# Reading a nanobody interface with a Listeria YopX domain protein

The starting design is a 124-residue nanobody that sits on its target mainly through CDR3, with CDR1 alongside and a small contribution from CDR2. The target is a YopX protein domain-containing protein from Listeria booriae. Nothing here is measured in a lab: every structure and every call on binding is a computed prediction.

Target sequence: MKTSEYEEIRKNEGDRYEFKYKGFDCKIIRIEPSTNGHLCGYVAIPWESKLHGISIPEIEGKYDIHTHGGITYAEFERDNQYWLGFDCAHAGDLIPTFKYFYNSGETYRDMEYVKKNLMLMVDSIIEVGVR

Starting nanobody: QVQLVESGGGLVQAGGSLTLSCVASGRTRYVEVIGWFRQAPGKEREFVAAISLKVDGTNYADSVKGRFTISRDDAKNTVYLQMNSLKPEETAVYYCAAGNSYPLDPSEKRYHYWGQGTQVTVSS

Folding the sequences together gives this model.
């Protein structure tokens, strides 16, 4: 991606967006804007959820959770919430600062795309249910 | 779930060669990267090499560049690590690991599935 195109994208959509969906805290963060610049989506998991505190292998082995490309983040953060997330750094995704690494045809995954996939992720988390 | 099984470890003389294999099985839908890590006794586990399963791409630790080659055989669901010109300090348990993300980042945090490891012993 050209530097001017990347800077225009960042100016228009920003590097961070937070929202609530069906009572879930969600956030979108641009990772390392100078060296990477792809977006990641995160959802905080309620303590009552079957998914709270369990590892990525256990989640992926037992449940069908909607993401873009699989779960790549599962951590307790300093707010004492358990967060699950996915990144937009998979094959076929355009990482804005990578100039030589991909063939033509990669797709930049923008804020709207990540937001839609987070909403679907929340819906699938709700289907898993509570304890 | 994803299972990773390493093989090909053993005893080899310094300057010798060895090929490690990693076979991936199970729910591999999201697996995009296979990497090799190693842990010598009393040391932290360290990155050795990684290969993308989706595009052309490899990454090597500086200490092994030019001596080690990572490759894949998609028909066999197998990743290989060819190790040439082995040194006694490369004695370690070698682990195969799998991650869901494409960048060939050397960080262990990117790898969520791990094999049990295979011992490589390089005698002087």
């Amino acid at each position: 991606m050209k530097t001017s195109e990347y800077e225009e994208i960042r100016k228009n959509e920003g590097d961070r967006y937070e929202f609530k969906y069906k009572g879930f805290d969600c956030k979108i963060i641009r990772i390392e804007p100078s060296t990477n610049g792809h977006l990641c989506g995160y959802v905080a998991i309620p303590w009552e959820s079957k998914l709270h505190g369990i590892s990525i292998p256990e989640i992926e082995g037992k449940y069908d959770i909607h993401t873009h490309g699989g779960i790549t983040y599962a951590e307790f953060e300093r707010d004492n919430q358990y967060w699950l997330g996915f990144d937009c750094a998979h094959a076929g995704d355009l990482i804005p600062t990578f100039k030589y690494f991909y063939n033509s045809g990669e797709t930049y995954r923008d804020m709207e795309y990540v937001k839609k996939n987070l909403m679907l992720m929340v819906d699938s988390i709700i289907e898993v249910g509570v304890r | 779930q994803v299972q990773l099984v390493e093989s090909g470890g053993g005893l080899v003389q310094a300057g010798g060669s060895l090929t490690l294999s990693c076979v991936a099985s199970g729910r591999t839908r999201y697996v995009e990267v296979i990497g090799w890590f190693r842990q010598a006794p009393g040391k932290e586990r360290e990155f050795v090499a990684a290969i993308s399963l989706k595009v052309d791409g490899t990454n090597y630790a500086d200490s092994v560049k030019g001596r080690f080659t990572i490759s894949r055989d998609d028909a066999k669901n197998t990743v290989y690590l060819q190790m040439n010109s082995l040194k006694p300090e490369e004695t370690a348990v070698y682990y195969c690991a799998a991650g869901n993300s494409y960048p060939l980042d050397p960080s262990e945090k990117r790898y969520h599935y791990w094999g049990q490891g295979t011992q490589v012993t390089v005698s002087s």

Numbering runs sequentially along each chain, not by an antibody scheme. The binder's Asn100 to Pro103 stretch lies against target Asp87, Ala89 and His90, while its Glu32 and Lys54 meet neighboring Ala91. Binder His112 and Tyr113 cover the target helix carrying Ile56, Pro57 and Glu60, and binder Tyr30 rests on the target's Gly69 and Gly70.

Each mutant is built from and compared with the parent, meaning the best design so far. All swaps are in the binder.

## The helix face and the Ala89 loop

The model says R29Y+Y113L greatly weakens the interface, so the parent stays. Binder Arg29 only grazes target Asp64, whereas Tyr113 lies on target Pro57 and hydrogen-bonds to Glu60. A leucine side chain cannot make that bond, which may contribute, but the mutant has no reliable placement and the swaps cannot be separated.

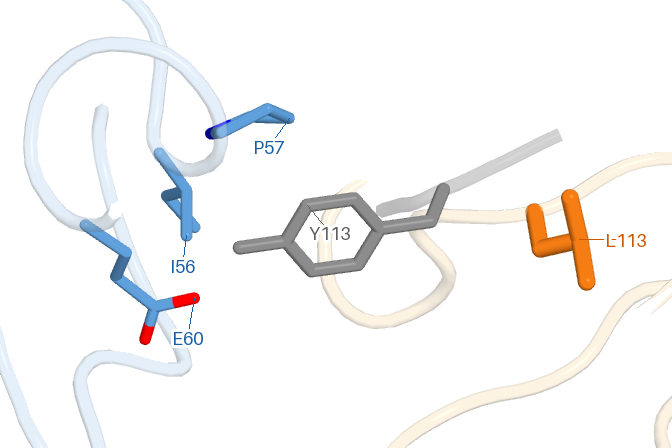
Y113L beside target Ile56, Pro57 and Glu60, with the old side chain gray, the new one orange and target residues blue. Throughout, dashed lines are the polar contacts of just the one model drawn; only those that persist from model to model count as bonds in the text.

The predicted effect of R27G+Y30E+Y102W on binding is strongly unfavorable, and it is dropped. In the parent, Arg27 bonds to the backbone of target Glu60, Tyr30 covers the target glycines, and Tyr102 pairs backbones with target Ala89 while leaning on Ala89 and His90. The mutant does not dock convincingly. Removing arginine's donor, adding charge over the glycines and enlarging the ring at 102 are all plausible causes.

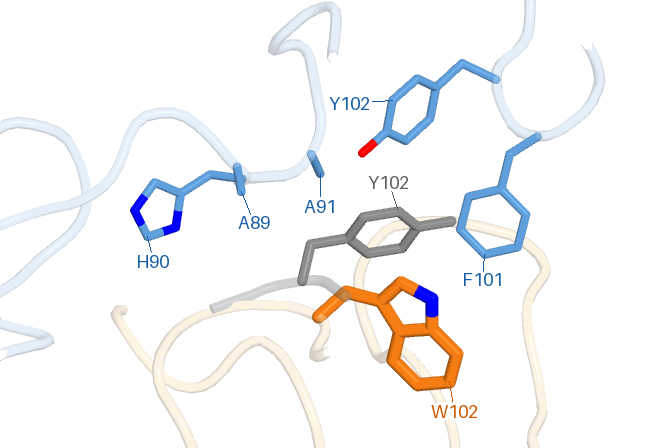
Y102W, laid onto the parent's pose, near target Ala89, His90, Ala91, Phe101 and Tyr102.

In the L104G+H112A mutant, predicted recognition of the target is far poorer than in the parent, which is retained. Binder Leu104 has no consistent partner, but His112 nestles against target Ile56 and Thr72. With no trustworthy pose to inspect, my guess is that alanine leaves that patch uncovered, glycine loosens CDR3, or both.

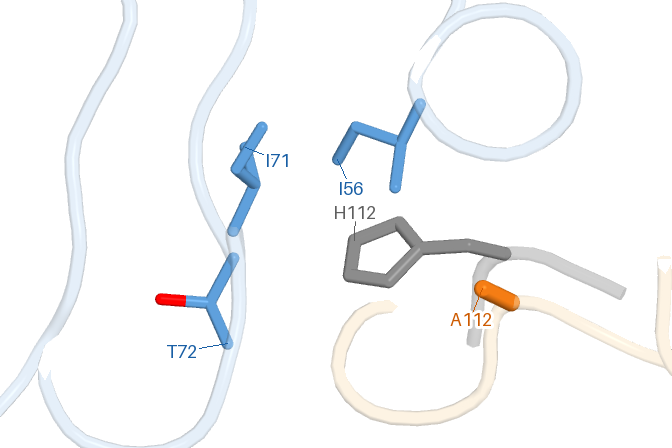
H112A with target Ile56, Ile71 and Thr72.

## The middle of CDR3 and the glycine patch

The Y102R+P103Y mutant outperforms the parent in predicted binding and takes its place. Arg102 keeps tyrosine's backbone pairing with target Ala89 and its packing against Ala89 and His90. It also reaches target Ile95, hydrogen-bonds to the backbones of His90 and Asp93, and forms a salt bridge with Glu106. A long, positive hydrogen-bond donor suits a site lined with carbonyls and an acid.

At binder position 103, proline simply touches target Ala89. Tyrosine keeps that contact, lies against target His38, and hydrogen-bonds to Asn36 and His38. Both swaps add interactions, so the credit belongs to the pair.

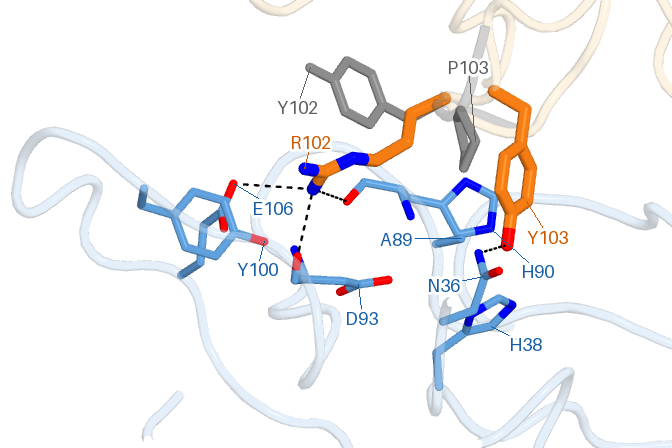
Y102R+P103Y among target Asn36, His38, Ala89, His90, Asp93, Tyr100 and Glu106.

R27H+S101R is classed as strongly affinity-reducing in the prediction and is discarded. In this parent, Arg27 bonds to the backbone of target Glu60 and forms a salt bridge with Asp64, while Ser101 bonds to target Asp87 and the Ala89 backbone. Arginine beside an aspartate sounds attractive, but it may not fit where serine does, and histidine at 27 has less reach and little charge. No dependable complex emerges to settle it.

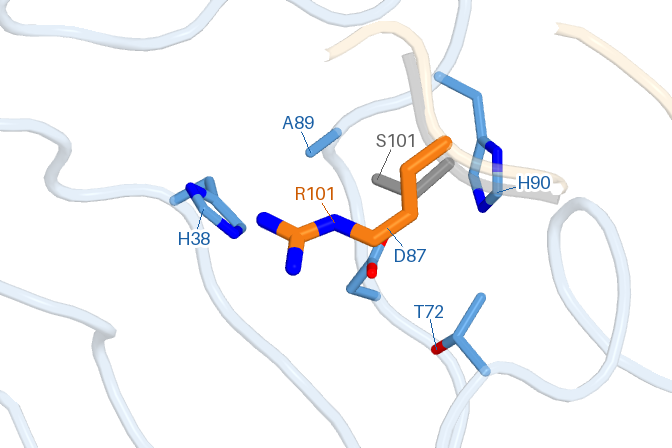
S101R with target His38, Thr72, Asp87, Ala89 and His90.

Quick pass on Y30N+G99A: it seems to help predicted binding, and both swaps carry forward. Asn30 covers target Gly69 and Gly70 as tyrosine does, so that contact needs no ring. Binder residue 99 has no stable target contact either way, and binder Glu32 loses its hydrogen bond to target His90. The contacts do not explain the gain, though alanine might stiffen the base of CDR3.

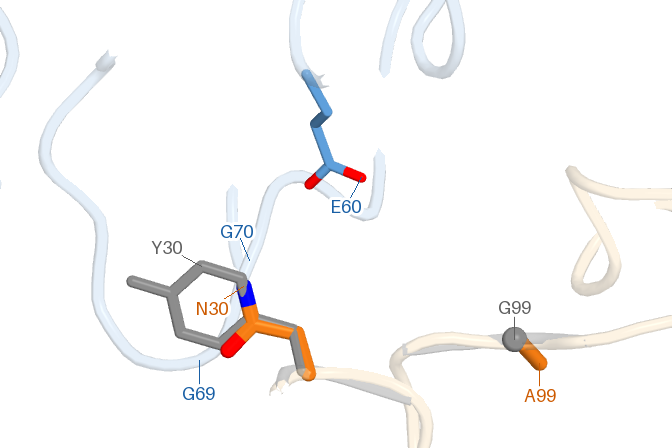
Y30N+G99A near target Glu60, Gly69 and Gly70.

The model has S101Y+Y103T+Y113H weakening the interface severely, so none is kept. In the parent, these positions hydrogen-bond to target Asp87, to Asn36 and His38, and to Glu60, respectively. The mutant's placement is uncertain, but tyrosine could crowd position 101, and the shorter threonine and histidine could fall short of their partners.

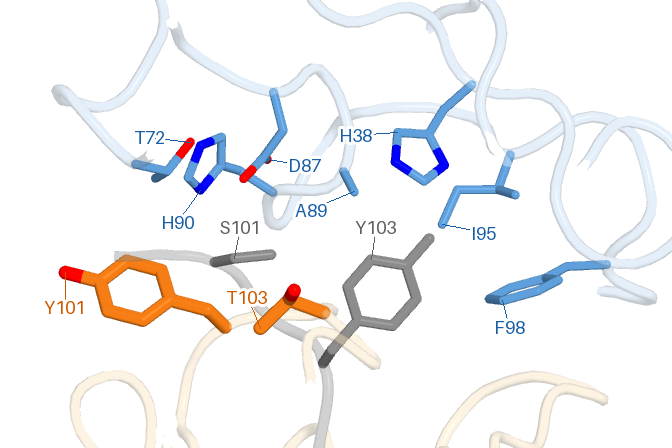
Y103T and S101Y with target His38, Thr72, Asp87, Ala89, His90, Ile95 and Phe98.

## The end of CDR3 and the rim

For H112Y+Y113L, the computed effect on binding is unfavorable, and the parent stands. Tyr112 keeps histidine's contact with target Ile56 but trades Thr72 for Pro57. Leu113 still touches target Pro57 but loses the bond to Glu60.

The change spreads: binder Arg27 and Asn100 also lose their bonds to Glu60, and Arg102 loses its bond to the target His90 backbone. New contacts from binder Gln1 and Arg27 to target Gly61, and from Arg27 to the Tyr63 backbone, apparently do not compensate. I read this as a sign that the polar network around Glu60 matters.

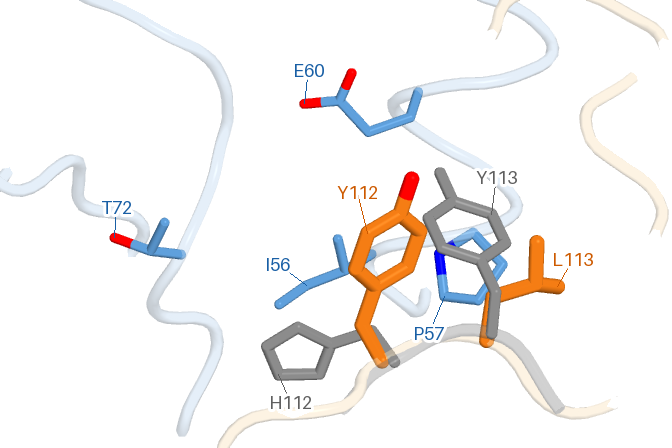
H112Y+Y113L against target Ile56, Pro57, Glu60 and Thr72.

With V55G+S107I, modelled recognition is about equal to the parent's, and the swaps are not adopted. Val55 in CDR2 merely brushes target Ala91, and glycine gives that up. Binder position 107 makes no lasting contact as either residue. Arg102 again loses its bond to the target His90 backbone, so that bond alone looks dispensable.

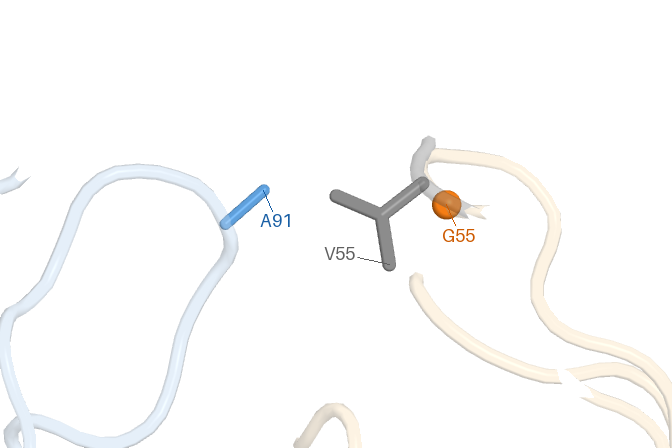
V55G next to target Ala91.

## CDR1 and the CDR3 contacts

N30F+Y113Q underperforms the parent by a wide margin in predicted binding and is set aside. The parent's Asn30 sits on the target glycines and its Tyr113 on Pro57 and Glu60, while the mutant finds no clear pose. Since the starting design accommodates a ring at 30, I suspect the loss of the ring at 113 more, though neither swap is isolated.

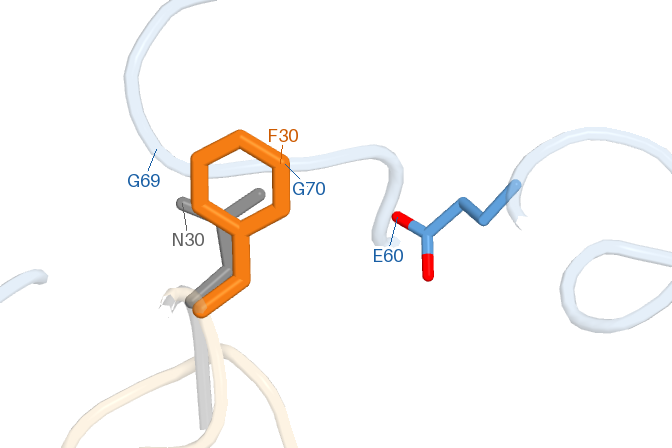
N30F near target Glu60, Gly69 and Gly70.

The prediction classes R102H+Y113N as sharply affinity-reducing, leaving the parent in place. Histidine probably cannot match Arg102's span to target Asp93 and Glu106. Asparagine is likewise short for covering target Pro57 while bonding to Glu60, as Tyr113 does. Both ideas rest on the parent's contacts, because the mutant cannot be placed with confidence.

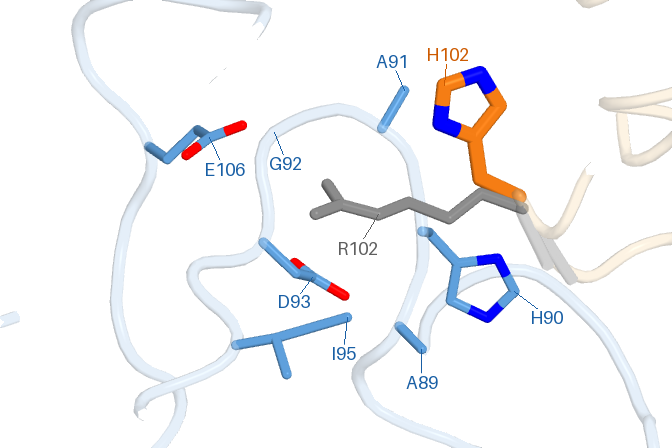
R102H with target Ala89, His90, Ala91, Gly92, Asp93, Ile95 and Glu106.

A quick look at N30H+E32K+Y113F: it seems to hurt predicted binding badly and goes no further. Binder Glu32 leans on target His90 and bonds to the Ala91 backbone, presumably as an acceptor, a role lysine cannot fill. Phenylalanine lacks the hydroxyl that Tyr113 offers target Glu60, and histidine replaces asparagine over the glycines. Without a credible pose, the blame stays shared.

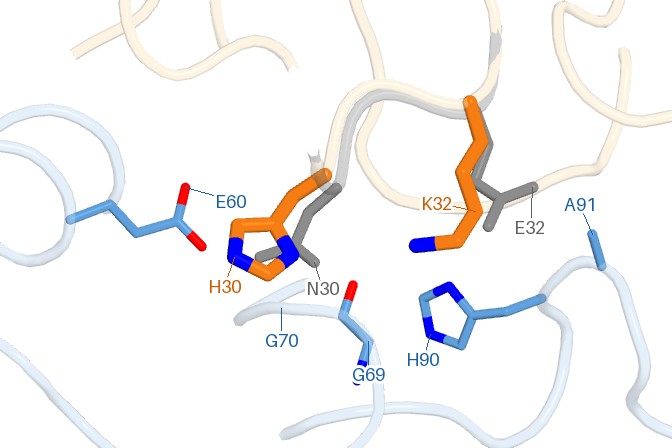
E32K and N30H, laid onto the parent's pose, near target Glu60, Gly69, Gly70, His90 and Ala91.

## Loop supports and the His38 and Asp87 strands

The model says V31T+S52L+D105L strengthens the interface, making this the new parent. These residues, one in each CDR, have no persistent target contact before or after. What changes is binder Tyr103, which gains packing against target Ile31 and a hydrogen bond to the target's own Glu32. It gives up its hydrogen bonds to target Asn36 and His38 and its contact with Ala89.

Binder Arg110 also recovers the salt bridge to target Asp87 seen in the starting design. The benefit is probably indirect, through loop shape, and cannot be assigned to one swap.

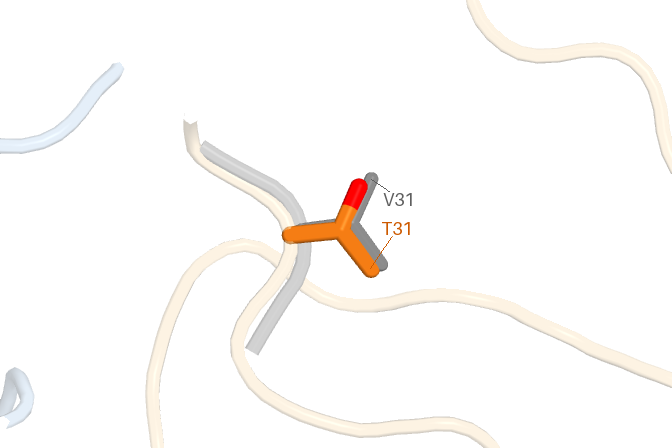
V31T, with no target residue close enough to draw.

The expected effect of Y103H+Y113D on binding is very unfavorable, so it is rejected. The parent's Tyr103 spreads over target Ile31, Asn36 and His38 and bonds to target Glu32, a reach histidine may lack. Aspartate at 113 removes the ring from target Pro57 and would put a negative charge near Glu60. Repulsion is plausible, but there is no reliable complex to check.

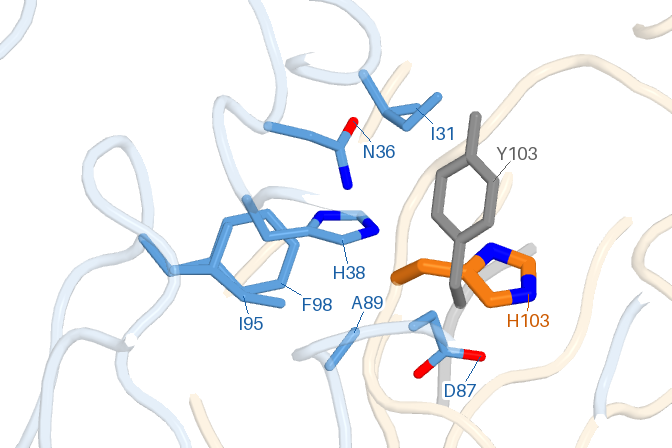
Y103H among target Ile31, Asn36, His38, Asp87, Ala89, Ile95 and Phe98.

In S101L+Y113F, computed recognition is much poorer than in the parent, which is kept. Each swap removes a hydroxyl bonded to a target acid: Ser101's to Asp87 and Tyr113's to Glu60. Leucine also adds bulk. The mutant has no well-defined pose, which fits a need for those polar contacts without showing which matters more.

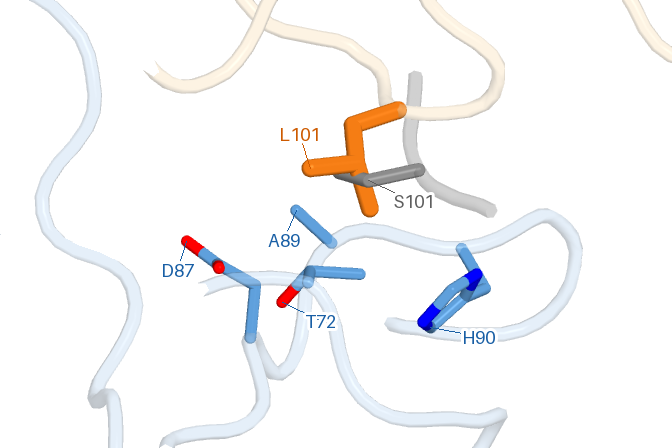
S101L beside target Thr72, Asp87, Ala89 and His90.

## The whole interface

The best design overall carries Y30N+V31T+S52L+G99A+Y102R+P103Y+D105L. Its predicted binding is far better than the starting design's, and its interface is modelled with confidence.

Final nanobody: QVQLVESGGGLVQAGGSLTLSCVASGRTRNTEVIGWFRQAPGKEREFVAAILLKVDGTNYADSVKGRFTISRDDAKNTVYLQMNSLKPEETAVYYCAAANSRYLLPSEKRYHYWGQGTQVTVSS

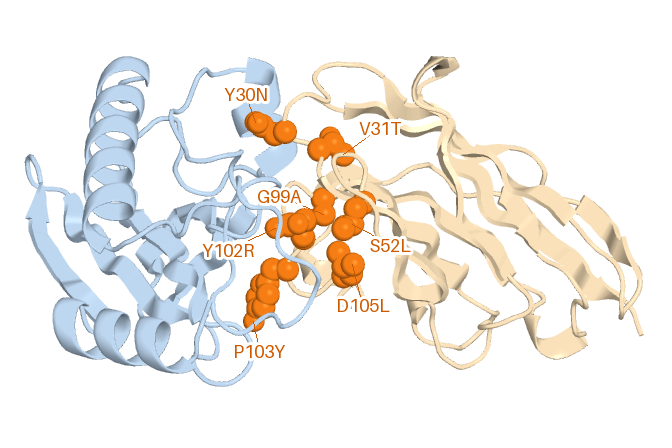
The final complex, with the target pale blue, the binder pale orange and side chains that differ from the start as orange spheres.

The predictions favor a binder that gives the target's acids polar partners. At target Glu60, that means Asn100 and Tyr113, with Arg27 reaching the backbone and His112 covering nearby Ile56 and Thr72. At target Asp87, it means a small hydroxyl at 101 and a positive Arg110.

Along the target's Ala89 loop, they favor backbone pairing from position 102 and an arginine there to reach the carbonyls, with binder Glu32 and Lys54 at Ala91. Arg102's salt bridge to target Glu106 is absent from the final model, so it looks optional. Tyrosine at 103 suits the target's Ile31 and His38 patch, and a compact asparagine at 30 suffices over the glycines. Loop positions that do not touch the target are also worth varying.

The predictions disfavor bulk at binder position 101, shorter residues at 27, 102, 103 or 112, charge reversal at 32, and replacing Tyr113, even with phenylalanine. Every mutant that changes Tyr113 is predicted to bind worse, although this warning, like the others, comes from swaps made in combination.